Q: What surface of the target does this nanobody cover?

A: A patch of helices, strands and loops on the GrpE protein of an unclassified Candidatus Micrarchaeota. All structures and outcomes here are computed predictions, not laboratory measurements.

Q: Here are the sequences, each numbered sequentially, with no antibody numbering scheme.

Target: MKREEGEEGKKREKNERERQRIKRKKNGSELALNRGGLEDMDKGKETAQEAKKAEASEKPQEEKFAELTEKYLRLAAEFDNYKKRIEKEKGMLVRIGEEKAVSALLPVLDDLEGAREAVKEENARKGIEMLKQKVWGVLQKEGLVKVRSEGKFDENLHEAVMSEKGEEEGKITKVILEGYAFRGKVIRHAKVCVSKKEGGN

Starting nanobody: QVQLVESGGGLVQPGGSLRLSCAASGFTFSKYFMNWYRQVPGQGLEWVTSIIRDVDPYYADSVKGRFTVSRDNPKSTVSLQMNSLKPEDTGVYYCMADSSKSGGDEHWGQGTQVTVSS

Modelled complex:
Amino acid sequence: MKREEGEEGKKREKNERERQRIKRKKNGSELALNRGGLEDMDKGKETAQEAKKAEASEKPQEEKFAELTEKYLRLAAEFDNYKKRIEKEKGMLVRIGEEKAVSALLPVLDDLEGAREAVKEENARKGIEMLKQKVWGVLQKEGLVKVRSEGKFDENLHEAVMSEKGEEEGKITKVILEGYAFRGKVIRHAKVCVSKKEGGN
Amino acid sequence: QVQLVESGGGLVQPGGSLRLSCAASGFTFSKYFMNWYRQVPGQGLEWVTSIIRDVDPYYADSVKGRFTVSRDNPKSTVSLQMNSLKPEDTGVYYCMADSSKSGGDEHWGQGTQVTVSS
Repeated sequence: MKREEGEEGKKREKNERERQRIKRKKNGSELALNRGGLEDMDKGKETAQEAKKAEASEKPQEEKFAELTEKYLRLAAEFDNYKKRIEKEKGMLVRIGEEKAVSALLPVLDDLEGAREAVKEENARKGIEMLKQKVWGVLQKEGLVKVRSEGKFDENLHEAVMSEKGEEEGKITKVILEGYAFRGKVIRHAKVCVSKKEGGN
Repeated sequence: QVQLVESGGGLVQPGGSLRLSCAASGFTFSKYFMNWYRQVPGQGLEWVTSIIRDVDPYYADSVKGRFTVSRDNPKSTVSLQMNSLKPEDTGVYYCMADSSKSGGDEHWGQGTQVTVSS
């Protein structure tokens, strides 16, 4: 569709009526019109030869161009798909690096809590608490959450490092080390003490 | 043979709503933590929300109050209800399942396109 108003020498349909008519005129009716006398016959033969040459020349080139264009479009589509896949994979690798960086910061959170507990002077303790809340706020905004530290033990969230006698089996009685999840992945299990009923081993 | 298939994406006007769904097969769904991520044009892969077994769902600040995640363990599906959509929410949304074990498997879906445009 269209040779176009722009250009067109050939085969689709654009102002295609016009282009097709032009091609037909080239290929068809003008080939042999000048039949009068020797000069007319010579002109007719030359015109027909030129039309045949042009026609033959155009057909192979146009078929090769269409085939090459089709191959190019398929390759371009494959490359676009490859680019989208690479961007996704790059994002996944960046996420893994972010997980490792956040995991490396968890001891800092532990130390801030330890420092808060150790400081007796009220103004200094308040300052540490504000710092702790600011650090926590930044990490929480990025997707860090604490795992549950009470209720029933869950092996997907907790690691039982101690047990003690209690009324119920498998309840968390004490948190030894806080657990964290980052963007839906547990990056550190909480280390907890769990209860065992009397007579349990 | 693990498979995660997202659905429910489409074109929506700003302020509109969409509900995405993720169907899982080939693993024990109830043992996995489920996540939504999105690929925003020019900004890379962005975490959207997670639902962990005994922890309330949690969300990126950019979607809090507008998005709600839920899971249905018997049907092996996780859903994302997206309300009050903004043009900034445009992207490819991926469902991801994480086994919660150190060095454990992550499984990703193919993604579903969400476009927010007037």

What does F33I/D98A/K101R do?

A: In the binder, F33 of CDR1 rests against target N156, L157 and V186. In CDR3, D98 lies against target K185, while K101 has no lasting partner. The mutant comes out ahead in the prediction, and its edits are kept. I33 now meets target G184, while A98 and R101 only graze the target. Binder K31 gains a salt bridge to target E155, and binder S100 reaches target V186 and the N156 backbone. Smaller side chains may let the loops settle closer, but no edit can be credited alone.

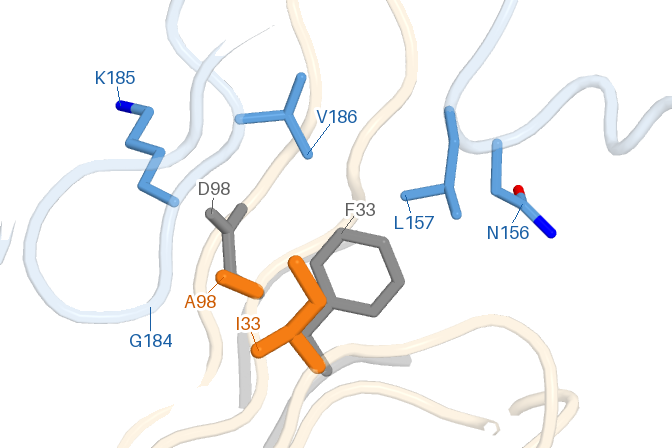
F33I/D98A near target N156, G184 and K185, with old side chains gray, new ones orange and target residues blue. Throughout, dashed lines are the polar contacts of just the one model drawn; a bond that most other predictions lack is treated as absent in the text.

Q: What about K31N, in CDR1?

A: K31 carries that salt bridge to target E155. The prediction puts the mutant ahead, making it the best design so far. N31 just brushes target N156, which hardly explains the gain. Binder R101 pairs with E155 in this design, so removing lysine may ease competition for that charge.

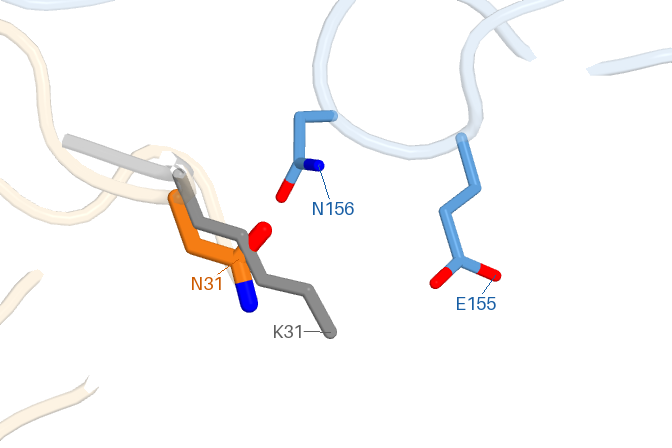
K31N beside target E155 and N156.

Q: And Y58F, in CDR2?

A: Y58 lies against target G143 and V145 and hydrogen-bonds to the backbone of target R183 and G184. This mutant comes out behind and is dropped. F58 keeps only the V145 contact, and binder S100 loses touch with target V186. The missing hydroxyl probably anchors the ring to the target backbone.

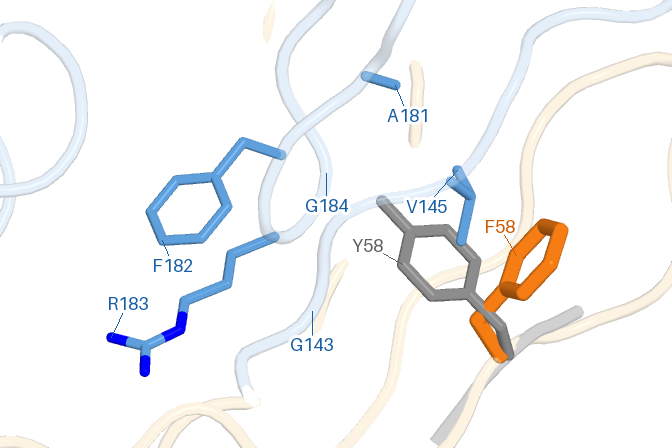
Y58F with target G143, V145, R183 and G184.

Q: How does I33R/S50D/E106Y fare?

A: Binder I33 touches target G184, S50 in CDR2 hydrogen-bonds to that residue's backbone, and E106 in CDR3 forms salt bridges with target R95 and K185. The mutant falls far behind, with no reliably predicted placement on the target. New charges crowding G184 or lost salt bridges could each be responsible.

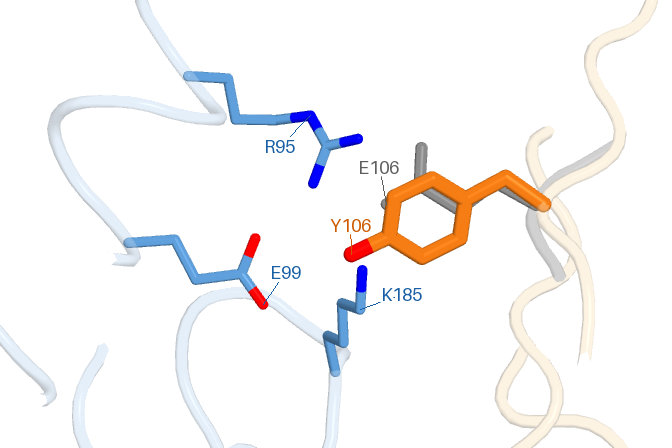
E106Y laid onto the earlier design's pose, with target R95, E99 and K185.

Q: What happens with A98Q?

A: A98, in CDR3, only skims target G184. The mutant comes out far behind, and its binding position is uncertain. Since the larger aspartate fits in the starting design, size is not the whole story, but glutamine may lack room in the present arrangement.

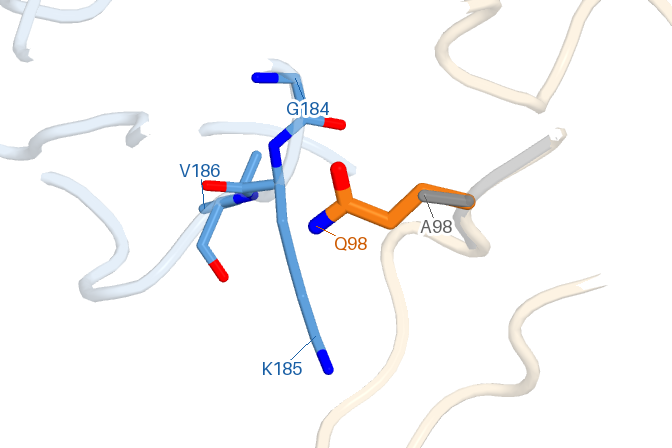
A98Q laid onto the earlier design's pose, near target G184, K185 and V186.

Q: And S50V/Y58F/G104L?

A: Binder S50 and Y58 both hydrogen-bond to the target backbone at G184, and G104 in CDR3 grazes target K185. The prediction leaves this mutant far behind, without a trustworthy complex. Y58F already costs something alone; losing the serine hydroxyl or the flexible glycine may add to that.

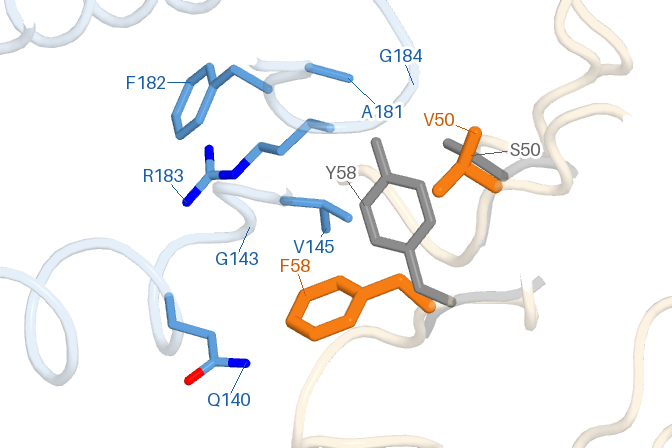
S50V/Y58F with target G143, V145, R183 and G184.

Q: What comes of D54L/R101Y/E106Q?

A: Each replaced residue forms salt bridges: D54 in CDR2 with target R148, R101 with target E155, and E106 with target R95 and K185. The mutant lands far behind, too uncertainly placed for contacts to be read. Losing these charge pairs together is a plausible cause, though their shares are unknown.

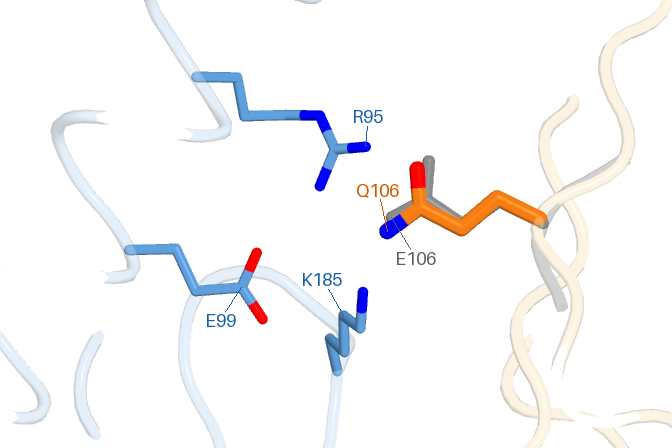
E106Q laid onto the earlier design's pose, beside target R95, E99 and K185.

Q: How about S50T/I52Y/Y58V, all in CDR2?

A: S50 and Y58 hold the target backbone around G184, while I52 lightly touches target V145, L157 and A181. This one comes out behind. T50 and Y52 both hydrogen-bond to the G184 backbone, but V58 retains only V145. Binder N35 also stops resting on target G184, and binder Y37 loses its bond to the target R183 backbone. The new contacts apparently cannot offset these losses.

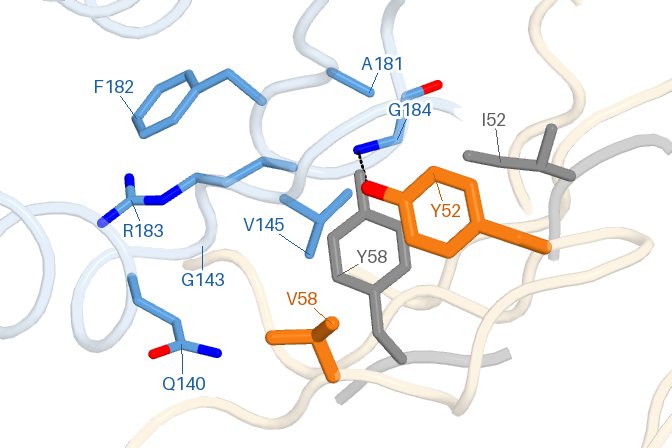
I52Y/Y58V among target V145, A181, R183 and G184.

Q: What does D54T do?

A: Binder D54 pairs with target R148. The mutant comes out about level with the best design so far and is not kept. T54 has no persistent contact, suggesting that this salt bridge contributes little.

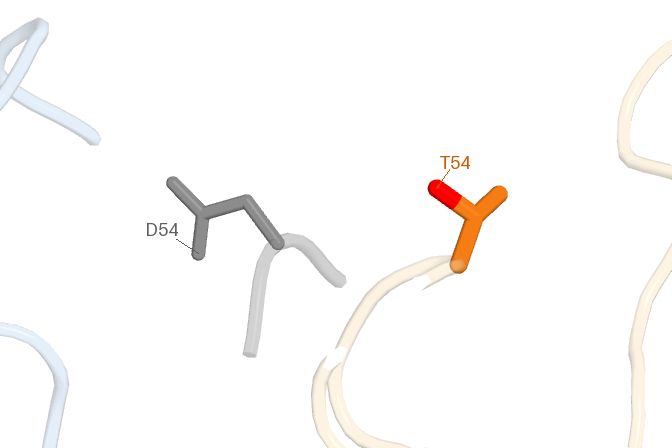
D54T, with the old binder laid onto the new pose and no target residue close enough to draw.

Q: And S100F, in CDR3?

A: S100 sits against target N156 and V186, hydrogen-bonds to the N156 backbone, and bonds through its own backbone to target H189. The prediction is essentially unchanged, so serine stays. F100 lies against target N156 and L157 and keeps the H189 bond. The ring's packing may roughly repay the contacts lost.

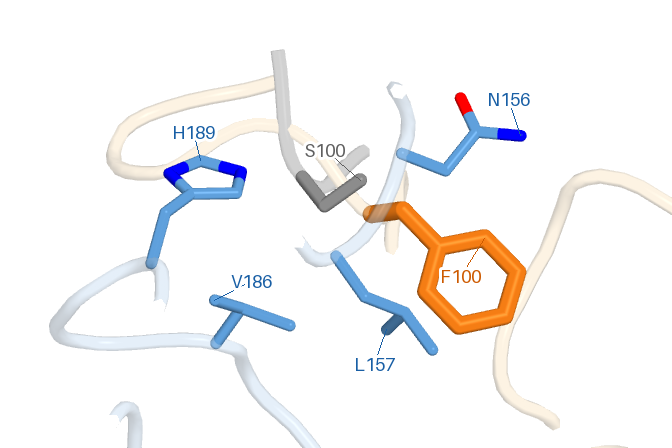
S100F with target N156, L157, V186 and H189.

Q: What about I52W?

A: Binder I52 makes only glancing contact with target V145, L157 and A181. The result is roughly a tie, and isoleucine remains. W52 leans on L157, and the backbone of binder S102 bonds to target H189. However, binder S100 leaves target V186 and binder R101 loses its bridge to target E155, so gains and losses seem to cancel.

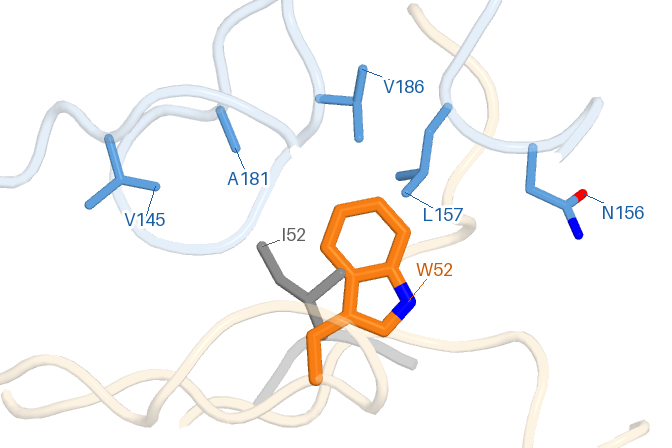
I52W near target V145, L157 and A181.

Q: How does R53Y/S100M/G103A do?

A: R53 in CDR2 touches target N156 and forms a salt bridge with target D154. Binder S100 contacts target N156, V186 and H189, while G103 in CDR3 has no regular partner. The mutant comes out ahead in the prediction and becomes the best design so far. Y53 hydrogen-bonds to D154 and N156, M100 keeps serine's packing and the H189 bond, and A103 stays free. Binder Y58 loses its bond to target R183. Tyrosine may suit this polar loop, and methionine may fill space better, but their effects are not separated.

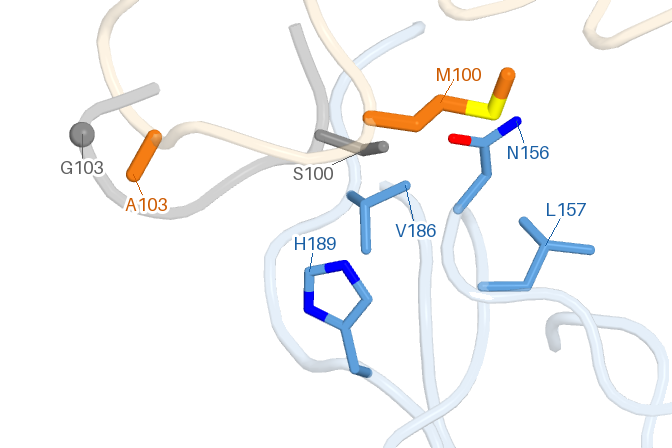
S100M/G103A with target N156, L157, V186 and H189.

Q: And N35D/R101L/E106I?

A: N35 in CDR1 rests on target G184 and hydrogen-bonds to its backbone. Binder R101 engages target E155 and N156, and binder E106 pairs with target R95 and K185. The mutant trails far behind, with no dependable binding geometry. Hydrophobic side chains cannot replace salt bridges, and aspartate may sit poorly near backbone oxygens.

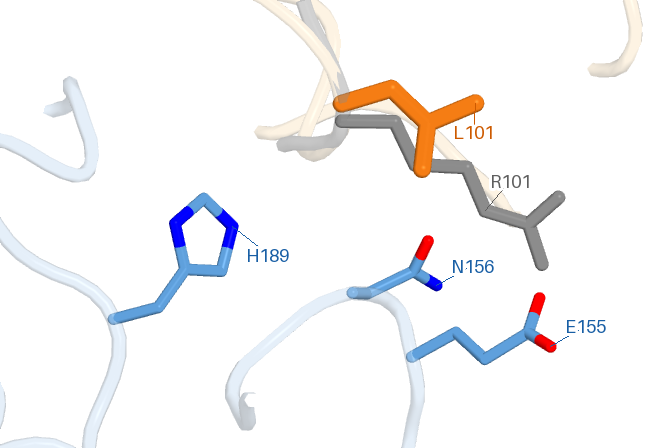
R101L laid onto the earlier design's pose, with target E155, N156 and H189.

Q: What does D54E change?

A: In the best design so far, D54 has no stable target contact. The mutant comes out about even and is not adopted. E54 finds no partner either, so its extra length probably matters little.

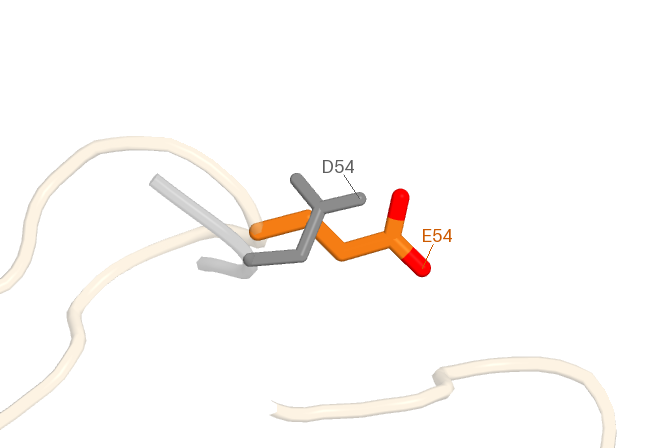
D54E, with no target residue near enough to draw.

Q: What about N35I/Y53S/R101G?

A: Binder N35 bonds to the target G184 backbone, Y53 to target D154 and N156, and R101 to target E155 and N156. The prediction places this mutant far behind and cannot settle how it binds. Stripping polar contacts from every CDR at once is the likely reason, with no single edit isolated.

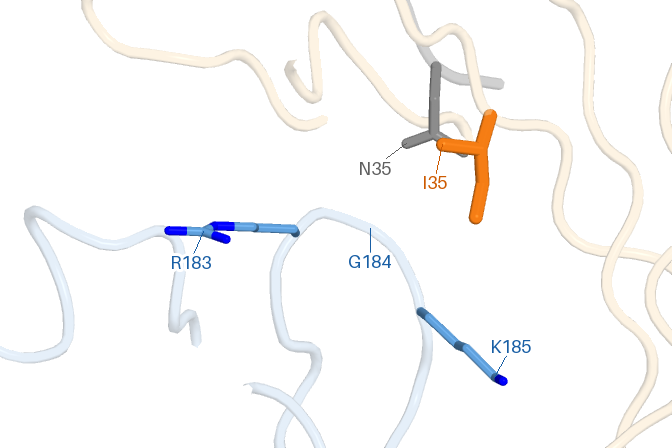
N35I beside target R183, G184 and K185.

Q: Which design is best overall?

A: The one carrying K31N/F33I/R53Y/D98A/S100M/K101R/G103A. It comes out far ahead of the start in the prediction, with a confidently modelled interface.

Its sequence: QVQLVESGGGLVQPGGSLRLSCAASGFTFSNYIMNWYRQVPGQGLEWVTSIIYDVDPYYADSVKGRFTVSRDNPKSTVSLQMNSLKPEDTGVYYCMAASMRSAGDEHWGQGTQVTVSS

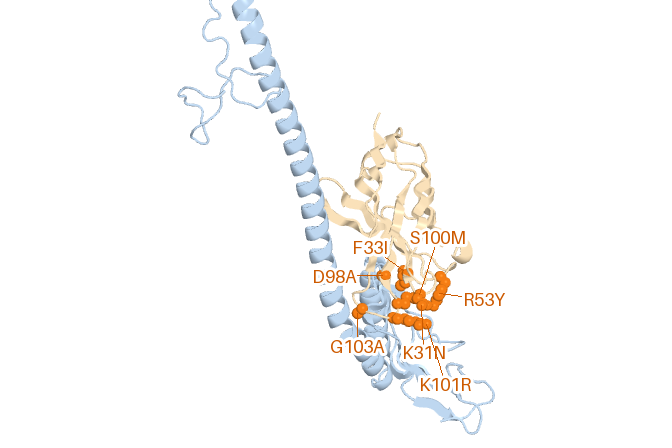
The whole final complex, with the target pale blue, the binder pale orange and side chains that differ from the start as orange spheres.

Q: What does this target want from a binder?

A: The predictions favor neutral hydrogen-bonding side chains facing the target backbone at R183 and G184: binder N35, Y37, S50 and Y58, with I33 and a small A98 nearby. The evidence is most direct for Y58 and A98, each changed alone.

They also favor complementary charges, with binder E106 against target R95 and K185 and binder R101 near target E155, although these are only replaced alongside other edits. Binder Y53 and M100 supply hydrogen bonds and packing around target N156. Framework L45, Y94 and W108 lay hydrophobic surface on the target helix around K88 and M92, but are never varied.

Binder position 54 appears tolerant, and a larger ring alone at 52 or 100 brings no predicted gain. The predictions disfavor removing the hydroxyl at 58, placing glutamine at 98, and combinations that add charge beside target G184 or strip several polar contacts together.